# Editing a minibinder against ClpS

The starting design is a 64-residue helical minibinder that meets its target with an N-terminal loop and its first and third helices. The target is a bacterial protein containing the core domain of the adaptor ClpS.

Target sequence: MSQTTLEPQIQDTDTGGSRWMVVIFNNDHNSADEVVNVIMEATACDIQEAYIEMWEAHTFGKASVHFAGHDECESVAAIISQIGVKTEVSLEWPE

Starting binder sequence: SPKWNVSLEQYAYMAKLFRMLIANSRLSEKEKRELYDLVEQMEAAESKDEKDRYGYIIMARLRQ

All structures and outcomes here are computed rather than measured, so real binding may differ.

The binder's loop runs along target Asn26 to Ala32, making backbone hydrogen bonds and setting Trp4 among target Val35, Met54 and Ala57. Helix 1 lies across target Gln48, Tyr51, Ile52 and Trp55, while helix 3 covers target Trp55 to Phe60. Throughout, residues belong to the binder unless marked as the target's.

## 1. Pro2Gln and Asp52Tyr

Are Pro2Gln and Asp52Tyr good or bad for binding? Bad, the prediction says. Gln2 keeps the backbone hydrogen bond to target Asn26 but loses proline's packing against target Asn27 and Asp28. Asp52 hydrogen-bonds to target His58, whereas Tyr52 bonds to the backbone of target His58 and Thr59. Losing proline's rigid ring may loosen the loop, though either edit could be responsible. The starting design stays.

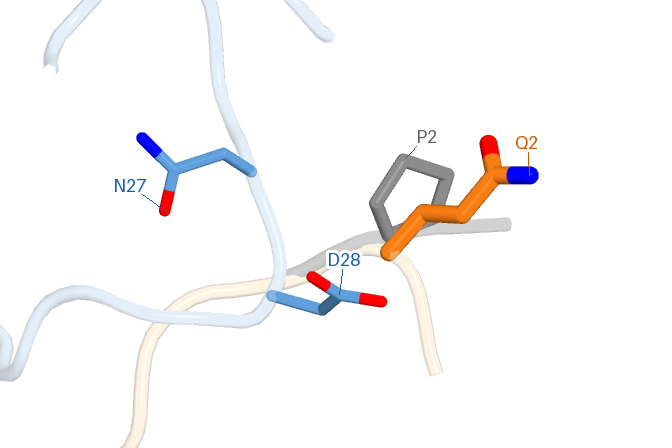
Pro2Gln beside target Asn27 and Asp28, with the old side chain gray, the new one orange and target residues blue. Only one of the repeated predictions is pictured each time, with dashes for its possible hydrogen bonds; the description keeps to bonds found in a majority of the models.

## 2. Met14Ile and Tyr56His

Would binding suffer with Met14Ile and Tyr56His? No, it is predicted to improve. Ile14 keeps methionine's contact with target Trp55 and adds target Tyr51, while His56 rests on target Thr59 and Phe60 just as tyrosine does. Nearby, Gln10 trades its hydrogen bond to target Asp33 for packing. A stiffer, branched side chain may suit the aromatic rings around position 14, but the edits share the credit. Both carry forward.

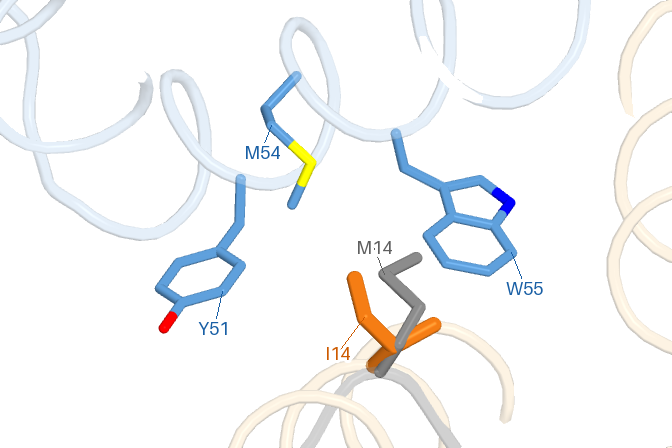
Met14Ile with target Tyr51, Met54 and Trp55.

## 3. Gln10Tyr and His56Ile

Is the pairing of Gln10Tyr and His56Ile enhancing, neutral or detrimental? Strongly detrimental to computed affinity. In helix 1, Tyr10 gives up glutamine's contacts with target Asp33 and Tyr51 and reaches target Met54 instead. Ile14 also loses target Tyr51. Since Ile56 keeps histidine's partners, the bulky ring at position 10 is the likelier cause. Neither edit is kept.

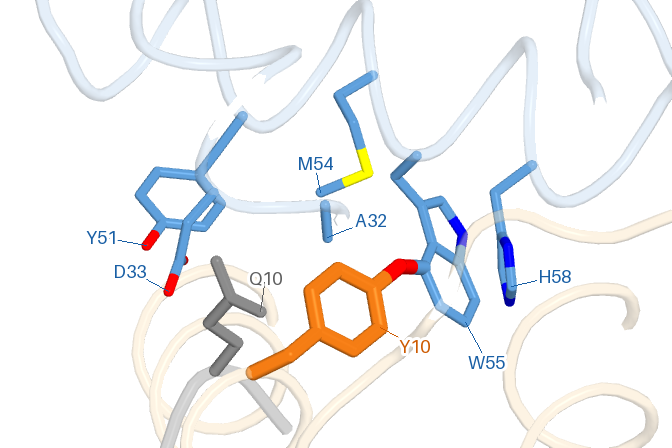
Gln10Tyr among target Ala32, Asp33, Tyr51 and Met54.

## 4. Tyr11Asn and Ile14Val

Would Tyr11Asn and Ile14Val tighten or loosen the grip? The modelled grip loosens greatly, and the mutant is dropped. In the best design so far, both helix 1 residues press against target Trp55. The mutant cannot be placed reliably, so its contacts are unknown, but shrinking both side chains plausibly leaves that large ring poorly covered.

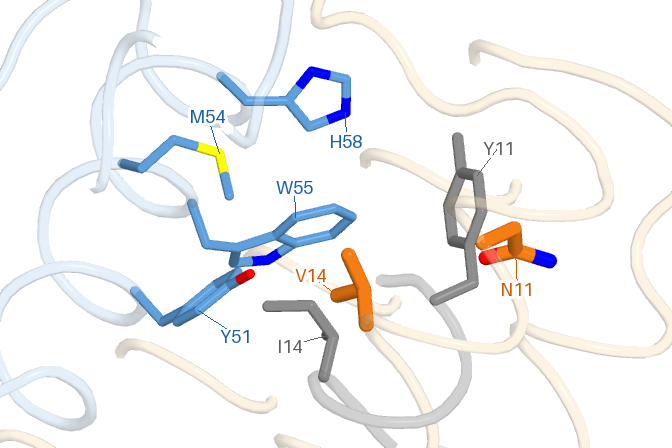
Tyr11Asn and Ile14Val with target Tyr51, Met54, Trp55 and His58.

## 5. Val6Met and Tyr11Ile

Is the mutant with Val6Met and Tyr11Ile worth pursuing? No, it is expected to bind worse. In the loop, Met6 keeps valine's contacts with target Ala32 and His58 and extends to target Met54 and Trp55. Ile11, however, loses tyrosine's hold on target Trp55 and finds no lasting partner. The extra loop packing may not make up for the missing aromatic ring.

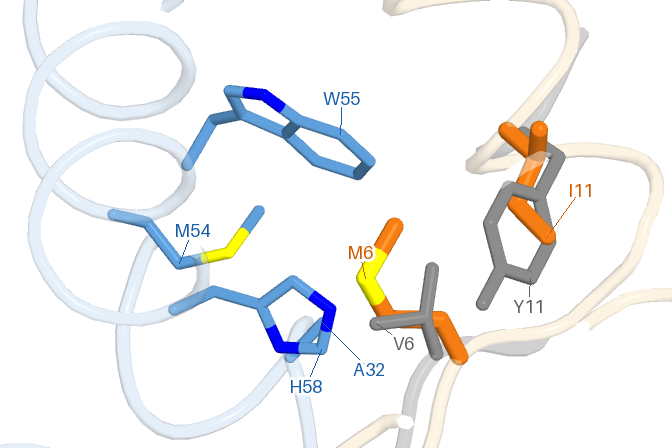
Val6Met and Tyr11Ile near target Ala32, Met54, Trp55 and His58.

## 6. Lys3Arg and Tyr13Trp

How does affinity respond to Lys3Arg and Tyr13Trp? Predicted affinity falls, so neither stays. The edited residues keep their partners: target Asn27 and His58 for position 3, and target Tyr51 for position 13. The change appears at Trp4, which loses side-chain hydrogen bonds to target Asn26 and Asn27 and bonds to the backbone of target Met54. Even conservative edits can shift another residue, though that shift may not be the cause.

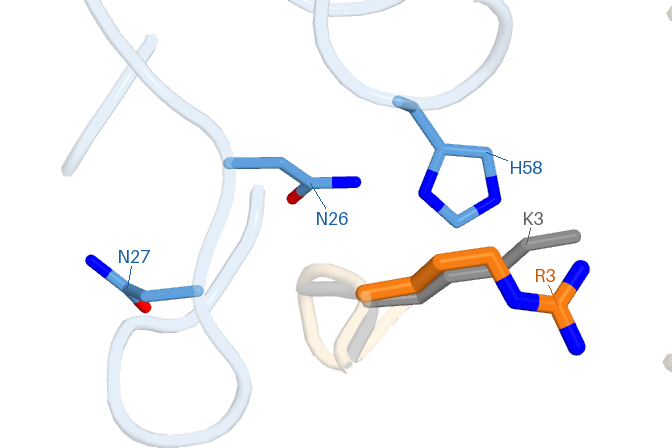
Lys3Arg beside target Asn26, Asn27 and His58.

## 7. Lys3Arg and Gly55Tyr

Is Lys3Arg good or bad alongside Gly55Tyr? Very bad for predicted binding, and the pair is discarded. No dependable bound arrangement emerges. In the best design so far, Gly55 in helix 3 just grazes target Trp55, so a tyrosine there may have too little room. Lys3Arg could also contribute.

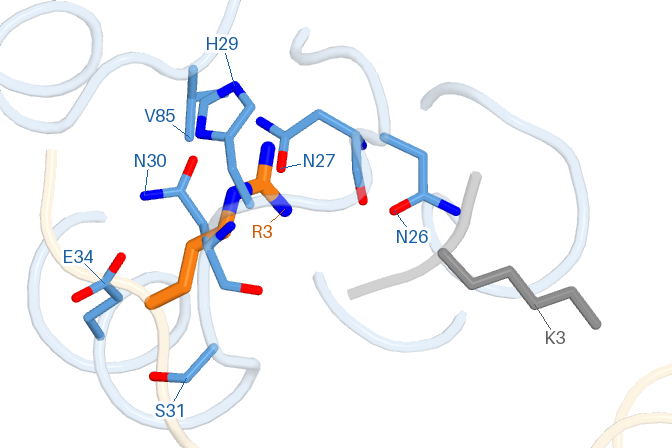
Lys3Arg, with the mutant laid onto the earlier design's pose, near target Asn26, Asn27, His29 and Asn30.

## 8. Lys3Tyr and Arg63Lys

If Lys3Tyr and Arg63Lys are made, does binding suffer? Yes, modelled binding weakens, and both are left behind. Tyr3 still leans on target His58 but loses the backbone hydrogen bond with target Asn27. In helix 3, Lys63 preserves arginine's salt bridge to target Glu56 and its contact with target Phe60, which points to the loop as the likelier problem.

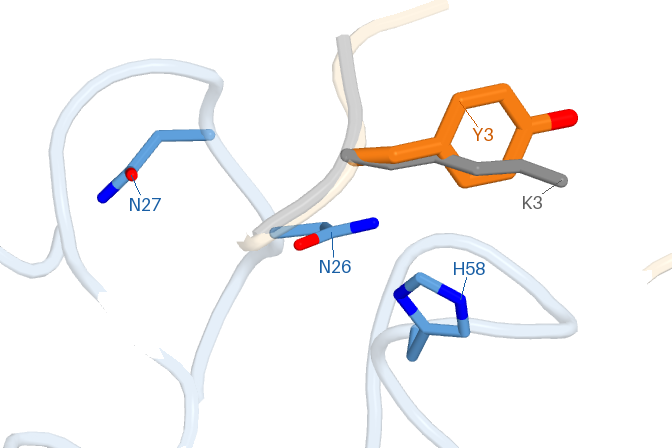
Lys3Tyr beside target Asn26, Asn27 and His58.

## 9. Pro2Val and Tyr13His

Do Pro2Val and Tyr13His enhance affinity, leave it alone or harm it? They are predicted to harm it severely, and are not kept. Val2 loses proline's contact with target Asp28, while His13 stays on target Tyr51. Trp4 shifts much as in mutant 6, and Leu17 loses target Gln48. Both mutants replace Tyr13, hinting that it helps seat the binder, although Pro2 may matter too.

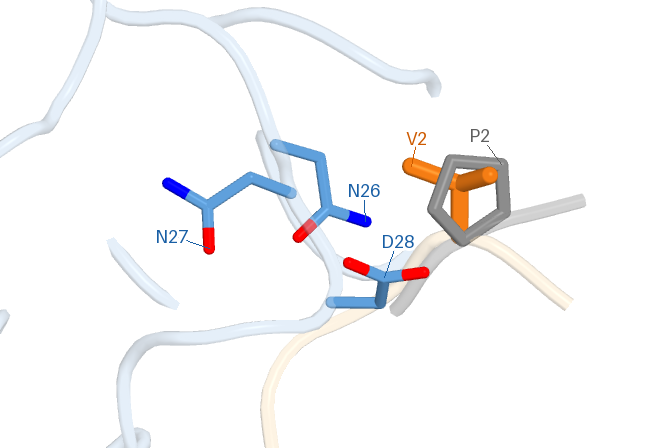
Pro2Val with target Asn26, Asn27 and Asp28.

## 10. Trp4Phe and Gly55Ser

Would Trp4Phe and Gly55Ser tighten or loosen the hold on the target? Tighten it, by prediction. Phe4 lacks tryptophan's side-chain hydrogen bonds, but keeps the backbone ones and still nestles against target Val35, Met54 and Ala57. Ser55 packs against target Trp55 and hydrogen-bonds to it, where glycine hardly makes contact. The pocket seems content with a smaller ring, and serine's hydroxyl may fit a tight gap. Both edits join the best design so far.

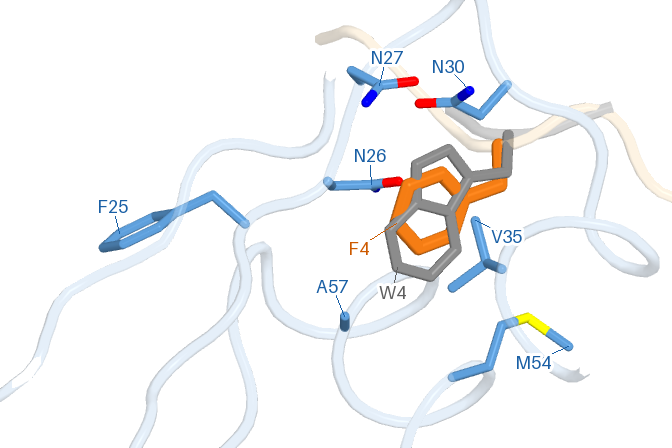
Trp4Phe among target Asn26, Asn27, Val35, Met54 and Ala57.

## 11. Asn5His and Asp52His

Are Asn5His and Asp52His worth pursuing? Not for binding, which is predicted to stay about the same. His5 keeps the backbone bonds to target Asn30 and Ala32 and adds contacts with target Asp28 and His29. His52 settles against target His58, which aspartate only brushes. The added contacts bring no clear gain, so the best design so far stands.

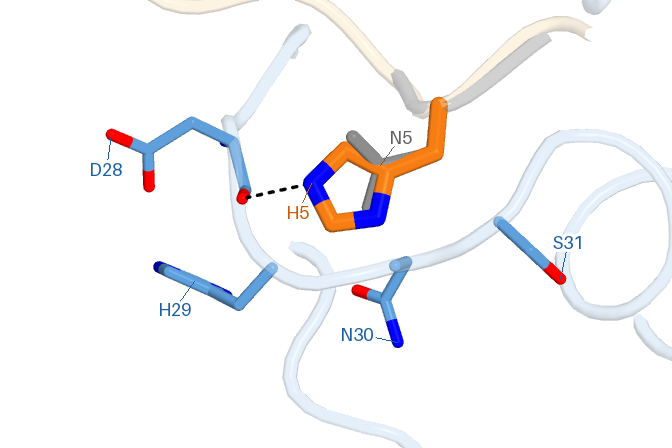
Asn5His along target Asp28, His29, Asn30 and Ser31.

## 12. Phe4Met and Ala60Gly

What happens to affinity with Phe4Met and Ala60Gly? Predicted affinity drops, and the mutant is set aside. Met4 still reaches target Val35 and Met54 but loses target Ala57 and His58, along with the backbone bond to target Asn26. Lys3 also loses its hold. A flexible chain probably braces the loop less well than a ring. Position 60 only skims target Phe60 either way, though glycine may destabilize helix 3.

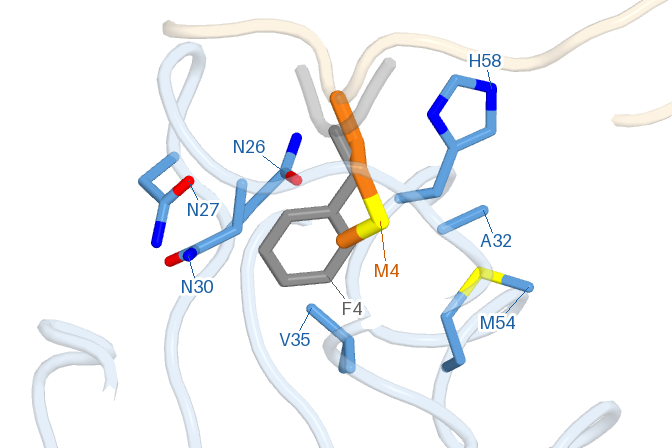
Phe4Met among target Asn26, Asn27, Val35, Met54 and His58.

## 13. Phe4Arg and Leu17Ser

Good or bad for binding: Phe4Arg with Leu17Ser? Very bad, as computed, so neither carries forward. The mutant's position on the target is too uncertain to read contacts from. Arginine would bring a charge into Phe4's partly hydrophobic pocket, and serine would likely forfeit Leu17's packing against target Gln48 and Tyr51. Either could be costly.

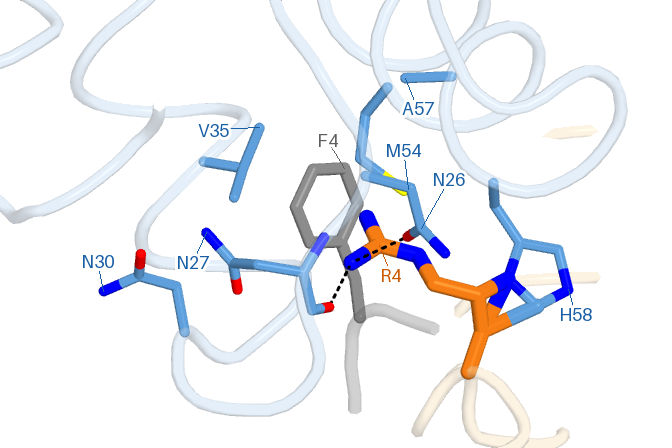
Phe4Arg with target Asn26, Val35, Met54 and Ala57.

## 14. Phe4Met and Tyr13Met

Would binding suffer with Phe4Met and Tyr13Met? Yes, it is expected to suffer heavily, and both are dropped. Met4 again misses target Ala57 and His58, and the loop loses backbone bonds from Lys3 to target Asn27 and from Asn5 to target Asn30. Met13 still touches target Tyr51. The steeper fall than in mutant 12 suggests that Tyr13's ring offers something methionine cannot.

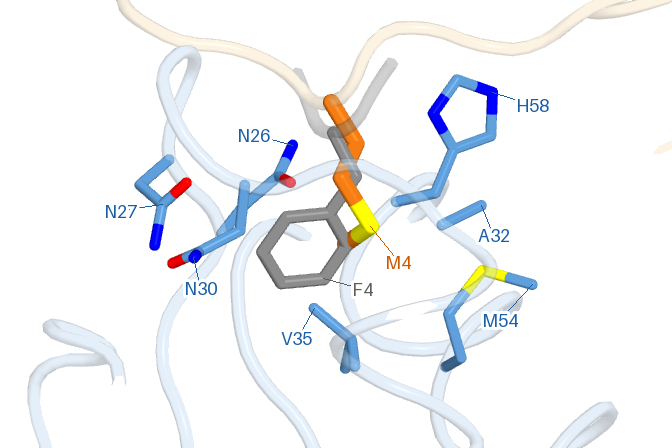
Phe4Met near target Asn27, Asn30, Ala32, Val35 and Met54.

## 15. Gln10Asp and Met20Gln

Are Gln10Asp and Met20Gln enhancing, neutral or detrimental? Enhancing, for modelled affinity. Asp10 swaps glutamine's hydrogen bond to target Asp33 for one to target Tyr51. Further along helix 1, Gln20 gives up methionine's faint contact with target Gln48. The new bond may help, but Asp10 also sits near the like charge of target Asp33, so the contacts do not fully explain the gain. Both edits carry forward.

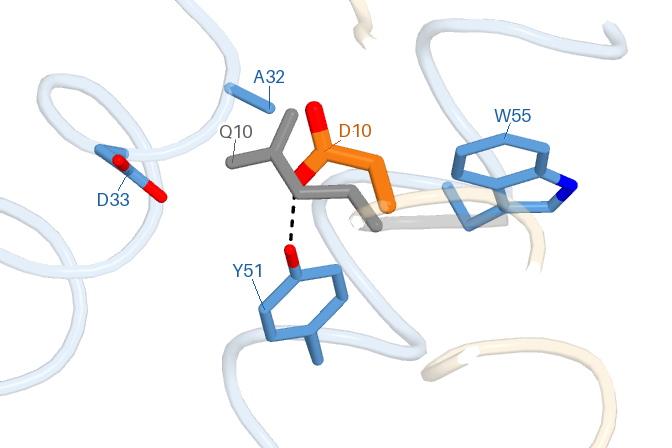
Gln10Asp with target Ala32, Asp33, Tyr51 and Trp55.

## 16. Ser55Ala and Met59Phe

Do Ser55Ala and Met59Phe tighten or loosen the grip? They are predicted to loosen it. Ala55 touches target Trp55 but cannot make serine's hydrogen bond. Phe59 gains target Ile52 and loses target Thr59, while Leu21 comes away from target Ile52. The missing hydroxyl, crowding by the new ring, or both may be responsible. Neither edit is kept.

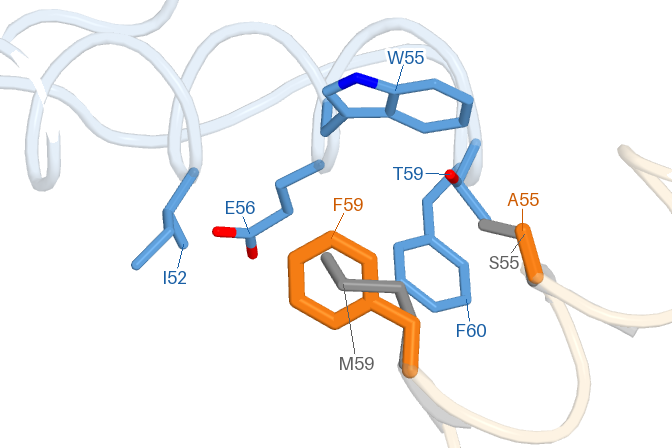
Ser55Ala and Met59Phe against target Ile52, Trp55, Glu56, Thr59 and Phe60.

## What this target wants

The best design overall is mutant 15, which carries Trp4Phe, Gln10Asp, Met14Ile, Met20Gln, Gly55Ser and Tyr56His. It is predicted to bind far better than the start, with a confidently modelled interface.

Final binder sequence: SPKFNVSLEDYAYIAKLFRQLIANSRLSEKEKRELYDLVEQMEAAESKDEKDRYSHIIMARLRQ

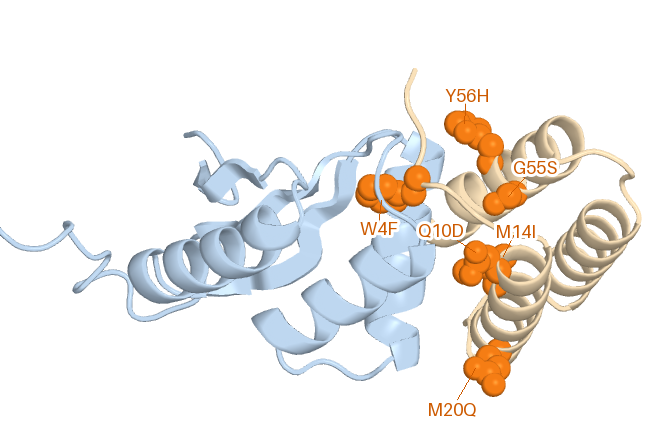
The whole final complex, with the target pale blue, the binder pale orange and side chains that differ from the start as orange spheres.

The predictions favor a loop whose backbone pairs with target Asn26, Asn27, Asn30 and Ala32, with Pro2 and Lys3 leading into an aromatic anchor, Phe4. On helix 1, they favor aromatic Tyr11 and Tyr13 and hydrophobic Ile14, Leu17 and Leu21 over target Tyr51, Ile52 and Trp55, plus a short hydrogen-bonding side chain at position 10. On helix 3, small, polar Ser55 bonds to target Trp55, His56 and Met59 cover target Thr59 and Phe60, and Arg63 pairs with target Glu56.

Because the edits come in pairs, these preferences are inferences. With that caution, the predictions argue against a flexible or charged residue at position 4, bulky rings at 10 or 55, replacing the tyrosines at 11 and 13, and edits that cost the loop its backbone hydrogen bonds.